Minibinder variants against a Paenibacillus DUF3024 domain-containing protein

This site on the Paenibacillus DUF3024 domain-containing protein posed a mixed chemical problem. Aromatic and aliphatic side chains lay among charges of both signs and stretches of loop backbone, so a binder had to cover nonpolar surface without stranding polar groups. All structures and outcomes here came from computation, and none was tested by experiment.

Target sequence: MLDEFTKKRLENILQAYIEKKIPKHLNNQIRMVYKFRGNNVTLIEEREPYMGTEWTQYDIAQFRLESNVWKVYWRDSRDKWHWVDYIDPDSNFEKQLQLVDQDNTGVFWG

Starting minibinder, 63 residues: GMSRPETPEEKGEYNFRRIAEFMEKYAAEDPVLGELYRQIKAKGVPMTMQVLLSLVRLAAALQ

Structure prediction before any mutation:
């Protein structure tokens, strides 16, 4: 399980990334959030409601801590997670996040 | 199995369509962004999330 110090460090990294990625004046239309569950961190894009009051969620990327290294997963259109085999597992979370941001194949952002 | 795993390229095309749909809606609500979007689209620039967000930042700076 992620300890509180590590979780707090990851939250600071993610909050800074989100603030840089999503302009503040779009807050009513598009948001980016993260969710911790066990050793997993999921980066999620939310879109304003289309036909109701419910925000639509798109799981963009998932970082899984396995054997002290972060493995990066992308989510397909049928809600299945796939390991990103061209991103080597690495203990450096910031490096993994930068590779997700670069998104050479378009599986995260298009 | 009957279903094949989705390829990264197929997901990329899905994401492009998703972003383009969002961009069309937002461009209709912001005339400055709408003009920038039309100009960039006319030049054939691939419309990625990074391009979209750059256009939004530029539109905000021009207002």
């Amino acid at each position: 399980m992620l300890d509180e110090f590590t979780k707090k460090r990851l939250e600071n990294i993610l909050q800074a990334y989100i603030e840089k990625k999503i302009p503040k004046h779009l807050n009513n239309q598009i948001r980016m959030v993260y969710k911790f569950r066990g050793n997993n961190v999921t980066l999620i894009e939310e879109r304003e409601p289309y036909m109701g009051t419910e925000w639509t969620q798109y799981d963009i990327a998932q970082f899984r801590l396995e054997s002290n290294v972060w493995k990066v997963y992308w989510r397909d259109s049928r809600d299945k997670w796939h390991w990103v085999d061209y991103i080597d597992p690495d203990s450096n979370f910031e490096k993994q996040l930068q590779l997700v941001d670069q998104d050479n194949t378009g599986v995260f952002w298009g | 199995g009957m279903s094949r795993p989705e390829t990264p390229e197929e997901k990329g095309e899905y994401n492009f369509r998703r972003i383009a749909e969002f961009m069309e809606k937002y461009a209709a609500e912001d005339p400055v962004l709408g003009e920038l979007y039309r100009q960039i689209k006319a030049k054939g620039v691939p419309m990625t999330m990074q391009v979209l967000l750059s256009l939004v930042r530029l539109a905000a700076a021009l207002q």

Each design was made from the best one so far, called the reference, and compared with it. Substitutions always refer to the binder, and target residues are marked as such.

Design 1. In N15->S/Y26->N, both on helix 1, N15 had hydrogen-bonded to the backbone of target G106 and V107 and touched target W109 and G110, while Y26 had rested on target L26 and Q29. The variant showed a loss of predicted affinity. No reliable binding arrangement emerged. Serine may have been too short to reach the backbone, though either substitution could have been responsible.

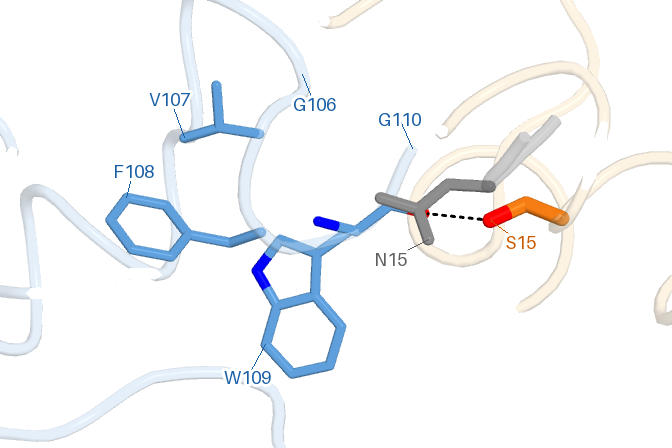
N15->S, with the old side chain gray, the new one orange and target residues G106 to G110 blue. Each close-up shows one of several predicted models, with close polar atoms joined by dashes; the text goes by what most predictions agree on, which may be fewer bonds.

Design 2. N15->D/L53->Q changed the same asparagine and a helix 3 leucine that had lain against target K21 and P23. According to the prediction, the pair made the binder worse at holding the target. Its placement was uncertain. Aspartate cannot donate side-chain hydrogen bonds, a plausible cause that could not be separated from losing the leucine.

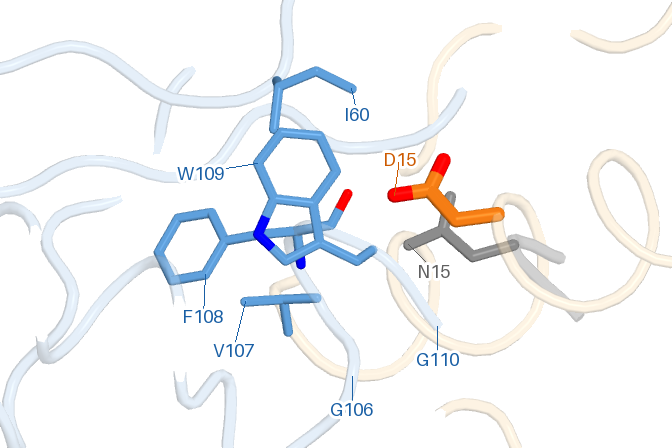
N15->D, overlaid on the earlier design's pose, with target I60 and G106 to G110.

Design 3. N15->E altered only the asparagine that had bonded to target G106 and V107. Modelled with the target, the variant was seemingly a weaker binder, again without a dependable pose. This loop probably preferred a compact, neutral hydrogen-bond donor to a longer acid.

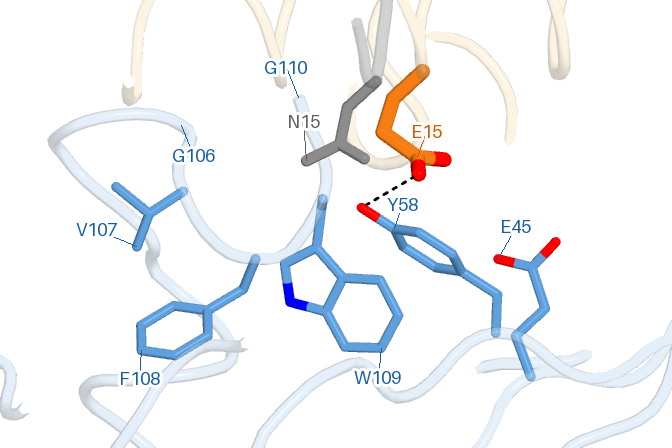
N15->E with target E45, Y58 and G106 to G110.

Design 4. G12->A added a methyl group to helix 1, where glycine had only grazed target T105, G106 and G110. It seemed to leave predicted affinity far higher, and the variant became the reference. A12 sat against target G106, N15 and R18 gained backbone hydrogen bonds with target F108 and R47 respectively, and I19 reached target G110. Alanine probably filled a small gap and steadied the helix.

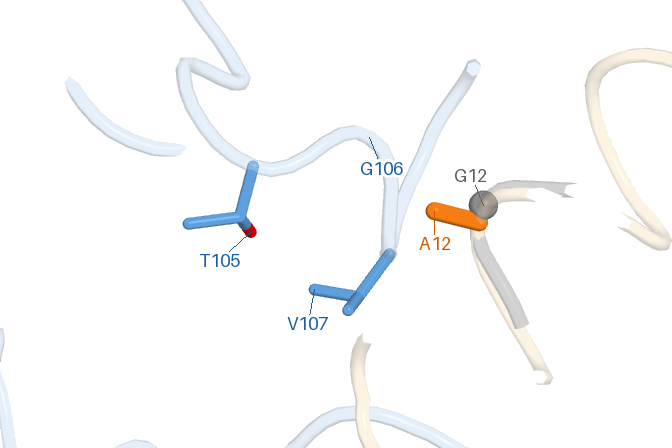
G12->A with target T105, G106 and V107.

Design 5. In R4->Q/V56->E, loop residue R4 had made a backbone hydrogen bond with target R78, and V56 on helix 3 had touched target H25 and L26. The result was a large loss of predicted affinity. Q4 merely brushed target S77, E56 kept only target L26, and K11 and R18 lost contacts. A charge against leucine may have been costly, but neither substitution was tried alone.

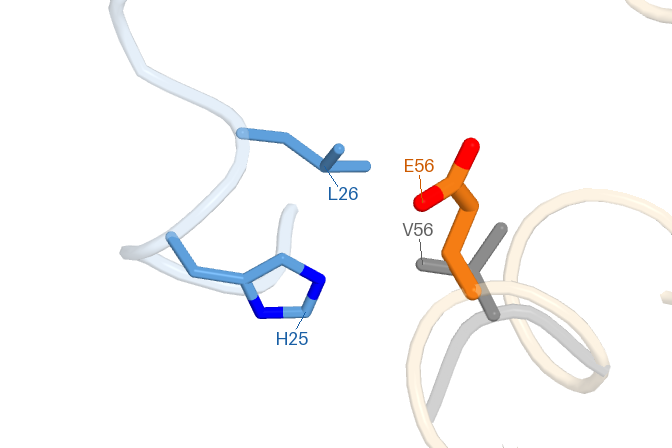
V56->E with target H25 and L26.

Design 6. I19->Y/F22->L changed helix 1, where I19 had touched target G110 and F22 had covered target Q29, I30 and R47. The prediction had this binder holding the target better, and it became the reference. Y19 hydrogen-bonded to target E45 and lay against target W109, L22 kept only target R47, and M49 switched its backbone bond from target G110 to W109. Tyrosine's ring and hydroxyl plausibly suited this mixed patch, although the gain belonged to the pair.

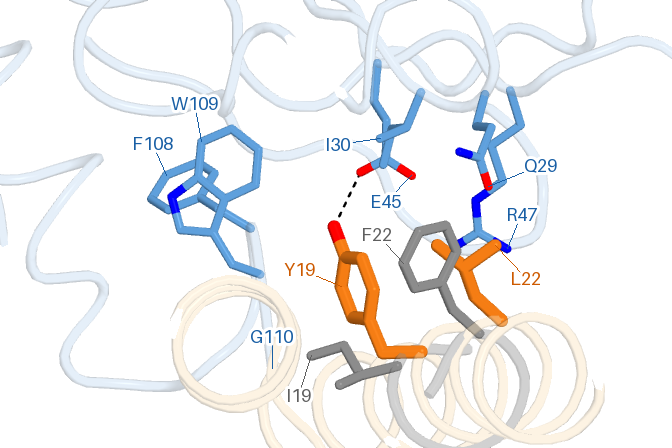
I19->Y/F22->L with target Q29, I30, E45, R47, W109 and G110.

Design 7. In K11->F/L22->D, K11 on helix 1 had lain along target W74, D76 and V107 and bonded to the backbone of target R75 and V107, while L22 had touched target R47. The modelled variant appeared a far weaker binder and could not be placed reliably. No contacts were therefore available to explain the loss.

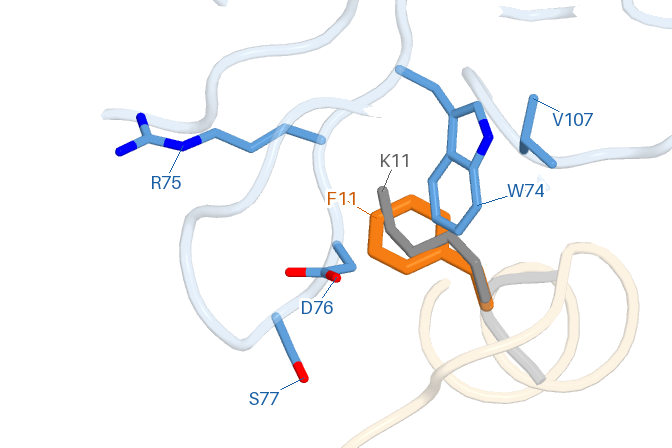
K11->F with target W74 to S77 and V107.

Design 8. K11->S/Y26->L shortened that lysine and replaced a tyrosine touching target Q29. Predicted affinity seemed to stay about where it was, and the reference stood. S11 kept only target W74, binder L26 met target L26 and Q29, and K25 lost its salt bridge to target E48. Either the lysine was dispensable or the leucine compensated, it appeared.

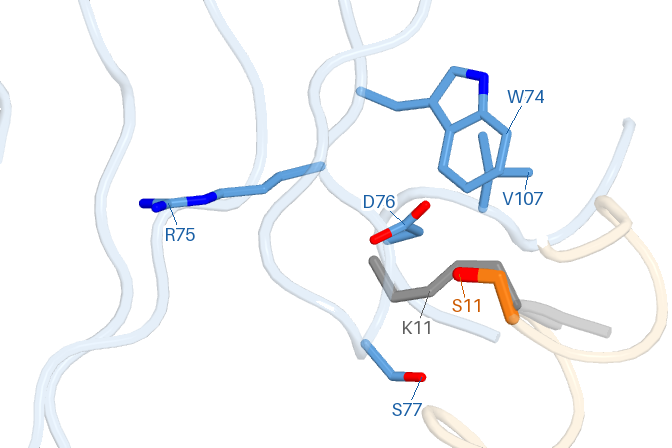
K11->S with target W74 to S77 and V107.

Design 9. K11->R/A12->G exchanged the lysine beside target W74 and removed the methyl resting on target G106. Predicted affinity fell. R11 retained target W74, V107 and the bond to target R75, while G12 scarcely reached the target. Given design 4, the missing methyl was the likelier cause.

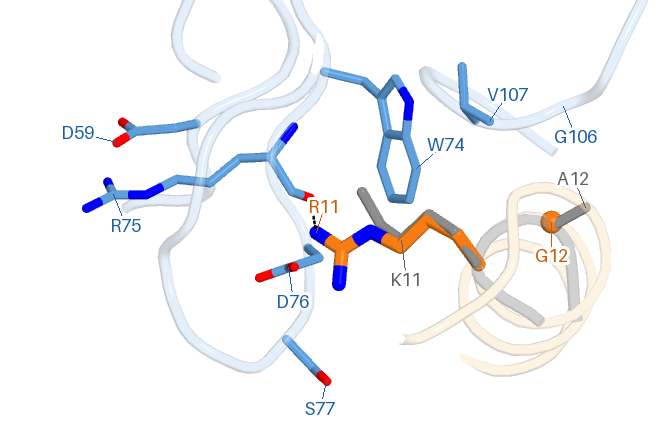
K11->R/A12->G with target D59, W74 to S77, G106 and V107.

Design 10. In E6->D/Y14->R, loop residue E6 had hydrogen-bonded to target S77 beside the like-charged target D76, and Y14 on helix 1 had touched that same serine. By the prediction, the binder held the target less well. Both new residues kept those partners, but K11 lost target D76 and its bond to target V107. The contacts gave no clear explanation.

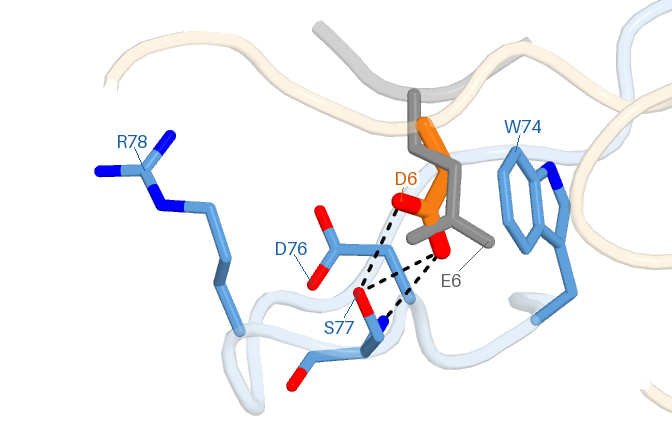
E6->D with target W74, D76, S77 and R78.

Design 11. K11->M/L22->Y replaced the lysine bonded to target R75 and V107 and the leucine on target R47. In the modelled complex it seemed about as strong a binder, and it was not retained. M11 preserved the packing without the hydrogen bonds, while Y22 added target I30 and a bond to target E45. Gains and losses may have cancelled.

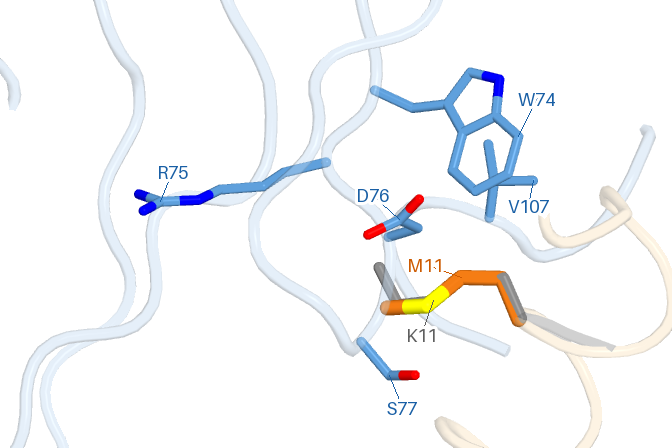
K11->M with target W74 to S77 and V107.

Design 12. In R4->N/A12->P, R4 had only skimmed target R78 and A12 had sat on target G106. The pair appeared to leave computed affinity lower. N4 made a backbone hydrogen bond with target R78 and P12 still met target G106, but K11 and L53 lost packing. Proline, lacking a backbone NH, may have disturbed helix 1.

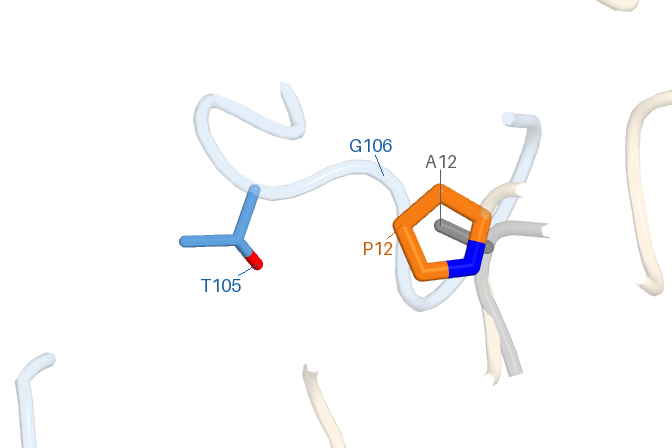
A12->P with target T105 and G106.

Design 13. E6->H/R57->M replaced the glutamate bonded to target S77 and a helix 3 arginine that had touched target P23 and bonded to the backbone of target K20 and K21. The variant lost predicted affinity. H6 made little contact, and M57 kept only target P23. Lost hydrogen bonds at either position could have accounted for this.

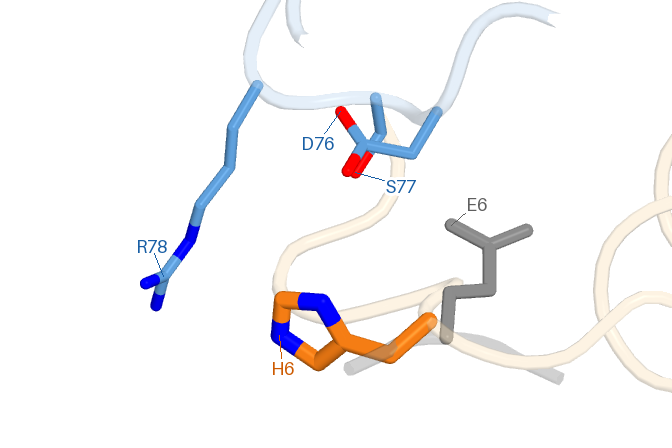
E6->H with target D76, S77 and R78.

Design 14. K11->Y/R18->D changed the lysine beside target W74 and a helix 1 arginine that had formed a salt bridge with target E45 and leaned on target Y58. According to the prediction, the binder became far worse at holding the target. It shifted position, Y11 found no stable partner, and R17 took over target E45 and Y58. D18 was possibly repelled by that glutamate, though an aromatic residue at position 11 had also accompanied the loss in design 7.

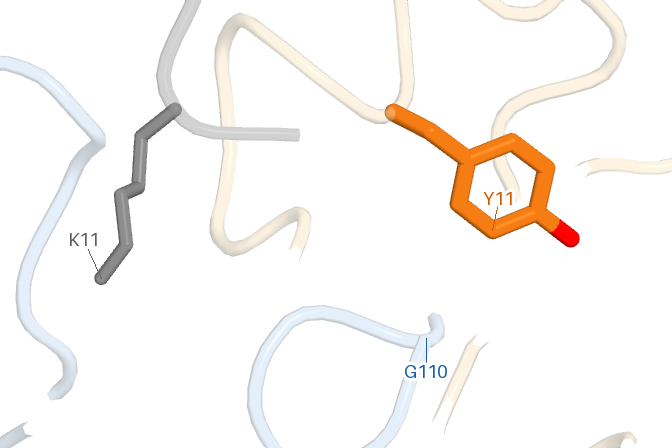
K11->Y with target G110, the old binder overlaid on the new pose.

Design 15. In P8->Y/F16->Q, both on helix 1, P8 had touched target W74 and F16 had touched target G110. Modelled in complex, the variant was seemingly a stronger binder and became the reference. Y8 spread across target W74, D85, Y86, T105 and V107, hydrogen-bonding to that aspartate, while Q16 kept target G110. The wider coverage was a likely reason, although Q16 may have contributed.

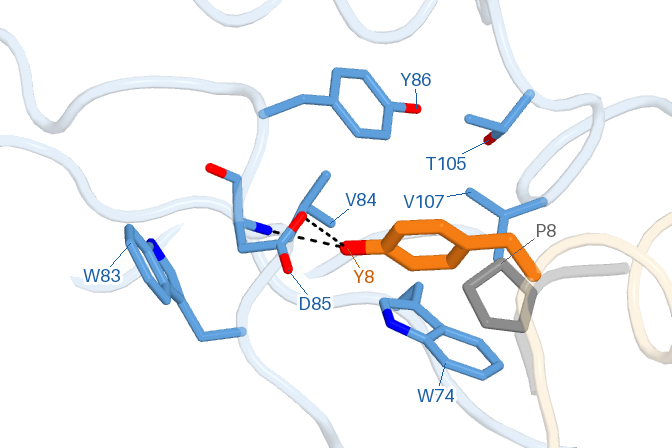
P8->Y with target W74, W83 to Y86, T105 and V107.

Design 16. Y8->L replaced the tyrosine bonded to target D85. It seemed to leave predicted affinity about unchanged, so Y8 stayed. L8 lay against target W74, Y86 and V107 without hydrogen bonds, suggesting that nonpolar coverage sufficed here.

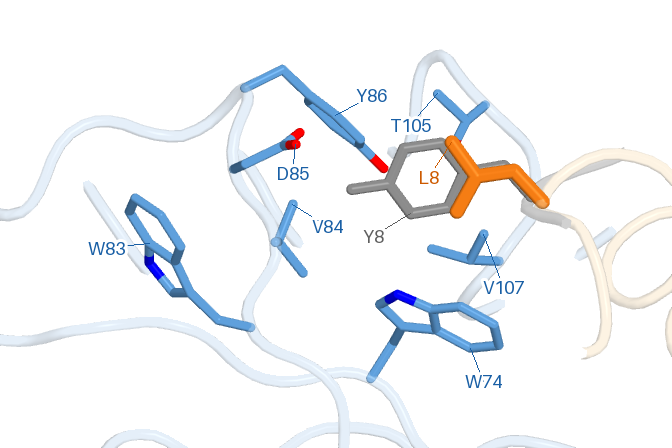
Y8->L with target W74, W83 to Y86, T105 and V107.

Design 17. L22->H/Y26->F changed the residues resting on target R47 and Q29, respectively. Predicted affinity was near parity, and the reference was kept. H22 hydrogen-bonded to target E45 and R47, and F26 covered target L26, Q29 and I30. R18 lost its backbone bond with target R47, perhaps offsetting these additions.

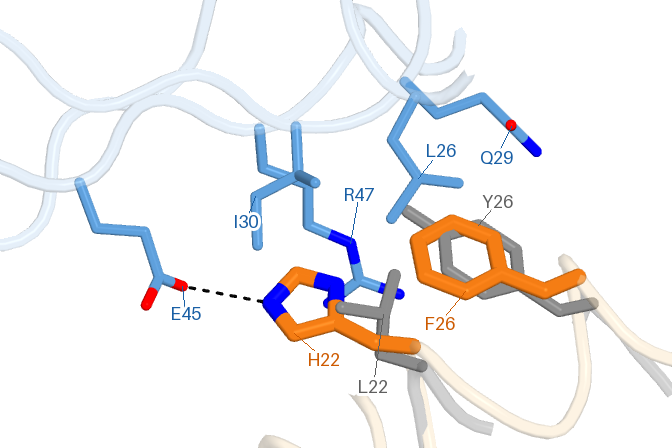
L22->H/Y26->F with target L26, Q29, I30, E45 and R47.

The best overall was design 15, which carried P8->Y/G12->A/F16->Q/I19->Y/F22->L. It was predicted to bind far better than the start, with a confidently modelled interface.

Final sequence: GMSRPETYEEKAEYNQRRYAELMEKYAAEDPVLGELYRQIKAKGVPMTMQVLLSLVRLAAALQ

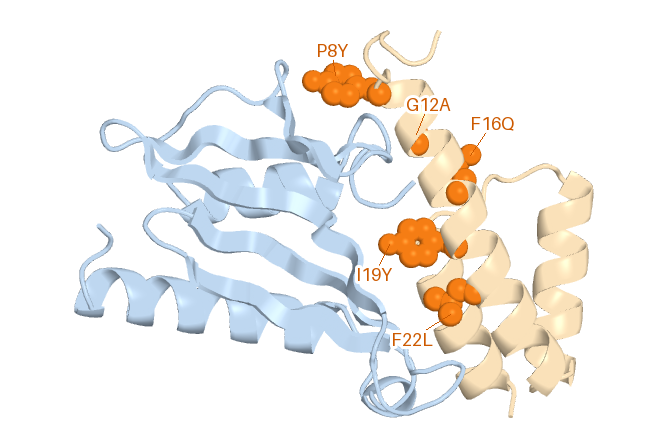
The whole final complex, with the target pale blue, the binder pale orange and side chains differing from the start as orange spheres.

The predictions favored an interface carried mainly by helix 1. The clearest preferences, each isolated by a single substitution, were alanine over glycine at position 12, against target G106, and asparagine over glutamate at 15, bonding to the adjacent target backbone. Paired substitutions suggested a sizeable hydrophobic side chain at 8 over target W74, Y86 and V107, tyrosine at 19 against target E45 and W109, and arginine at 18 for the salt bridge. E6 and R57 supplied flanking hydrogen bonds, and L53 and V56 supplied nonpolar packing. Position 22 accepted leucine, tyrosine or histidine, position 26 tyrosine, leucine or phenylalanine, and position 11 lysine, methionine or serine, in the combinations tried.

Judged mostly from pairs, the predictions favored avoiding glycine or proline at 12, serine at 15, aromatic residues at 11, and acidic residues at 15, 18, 22 or 56.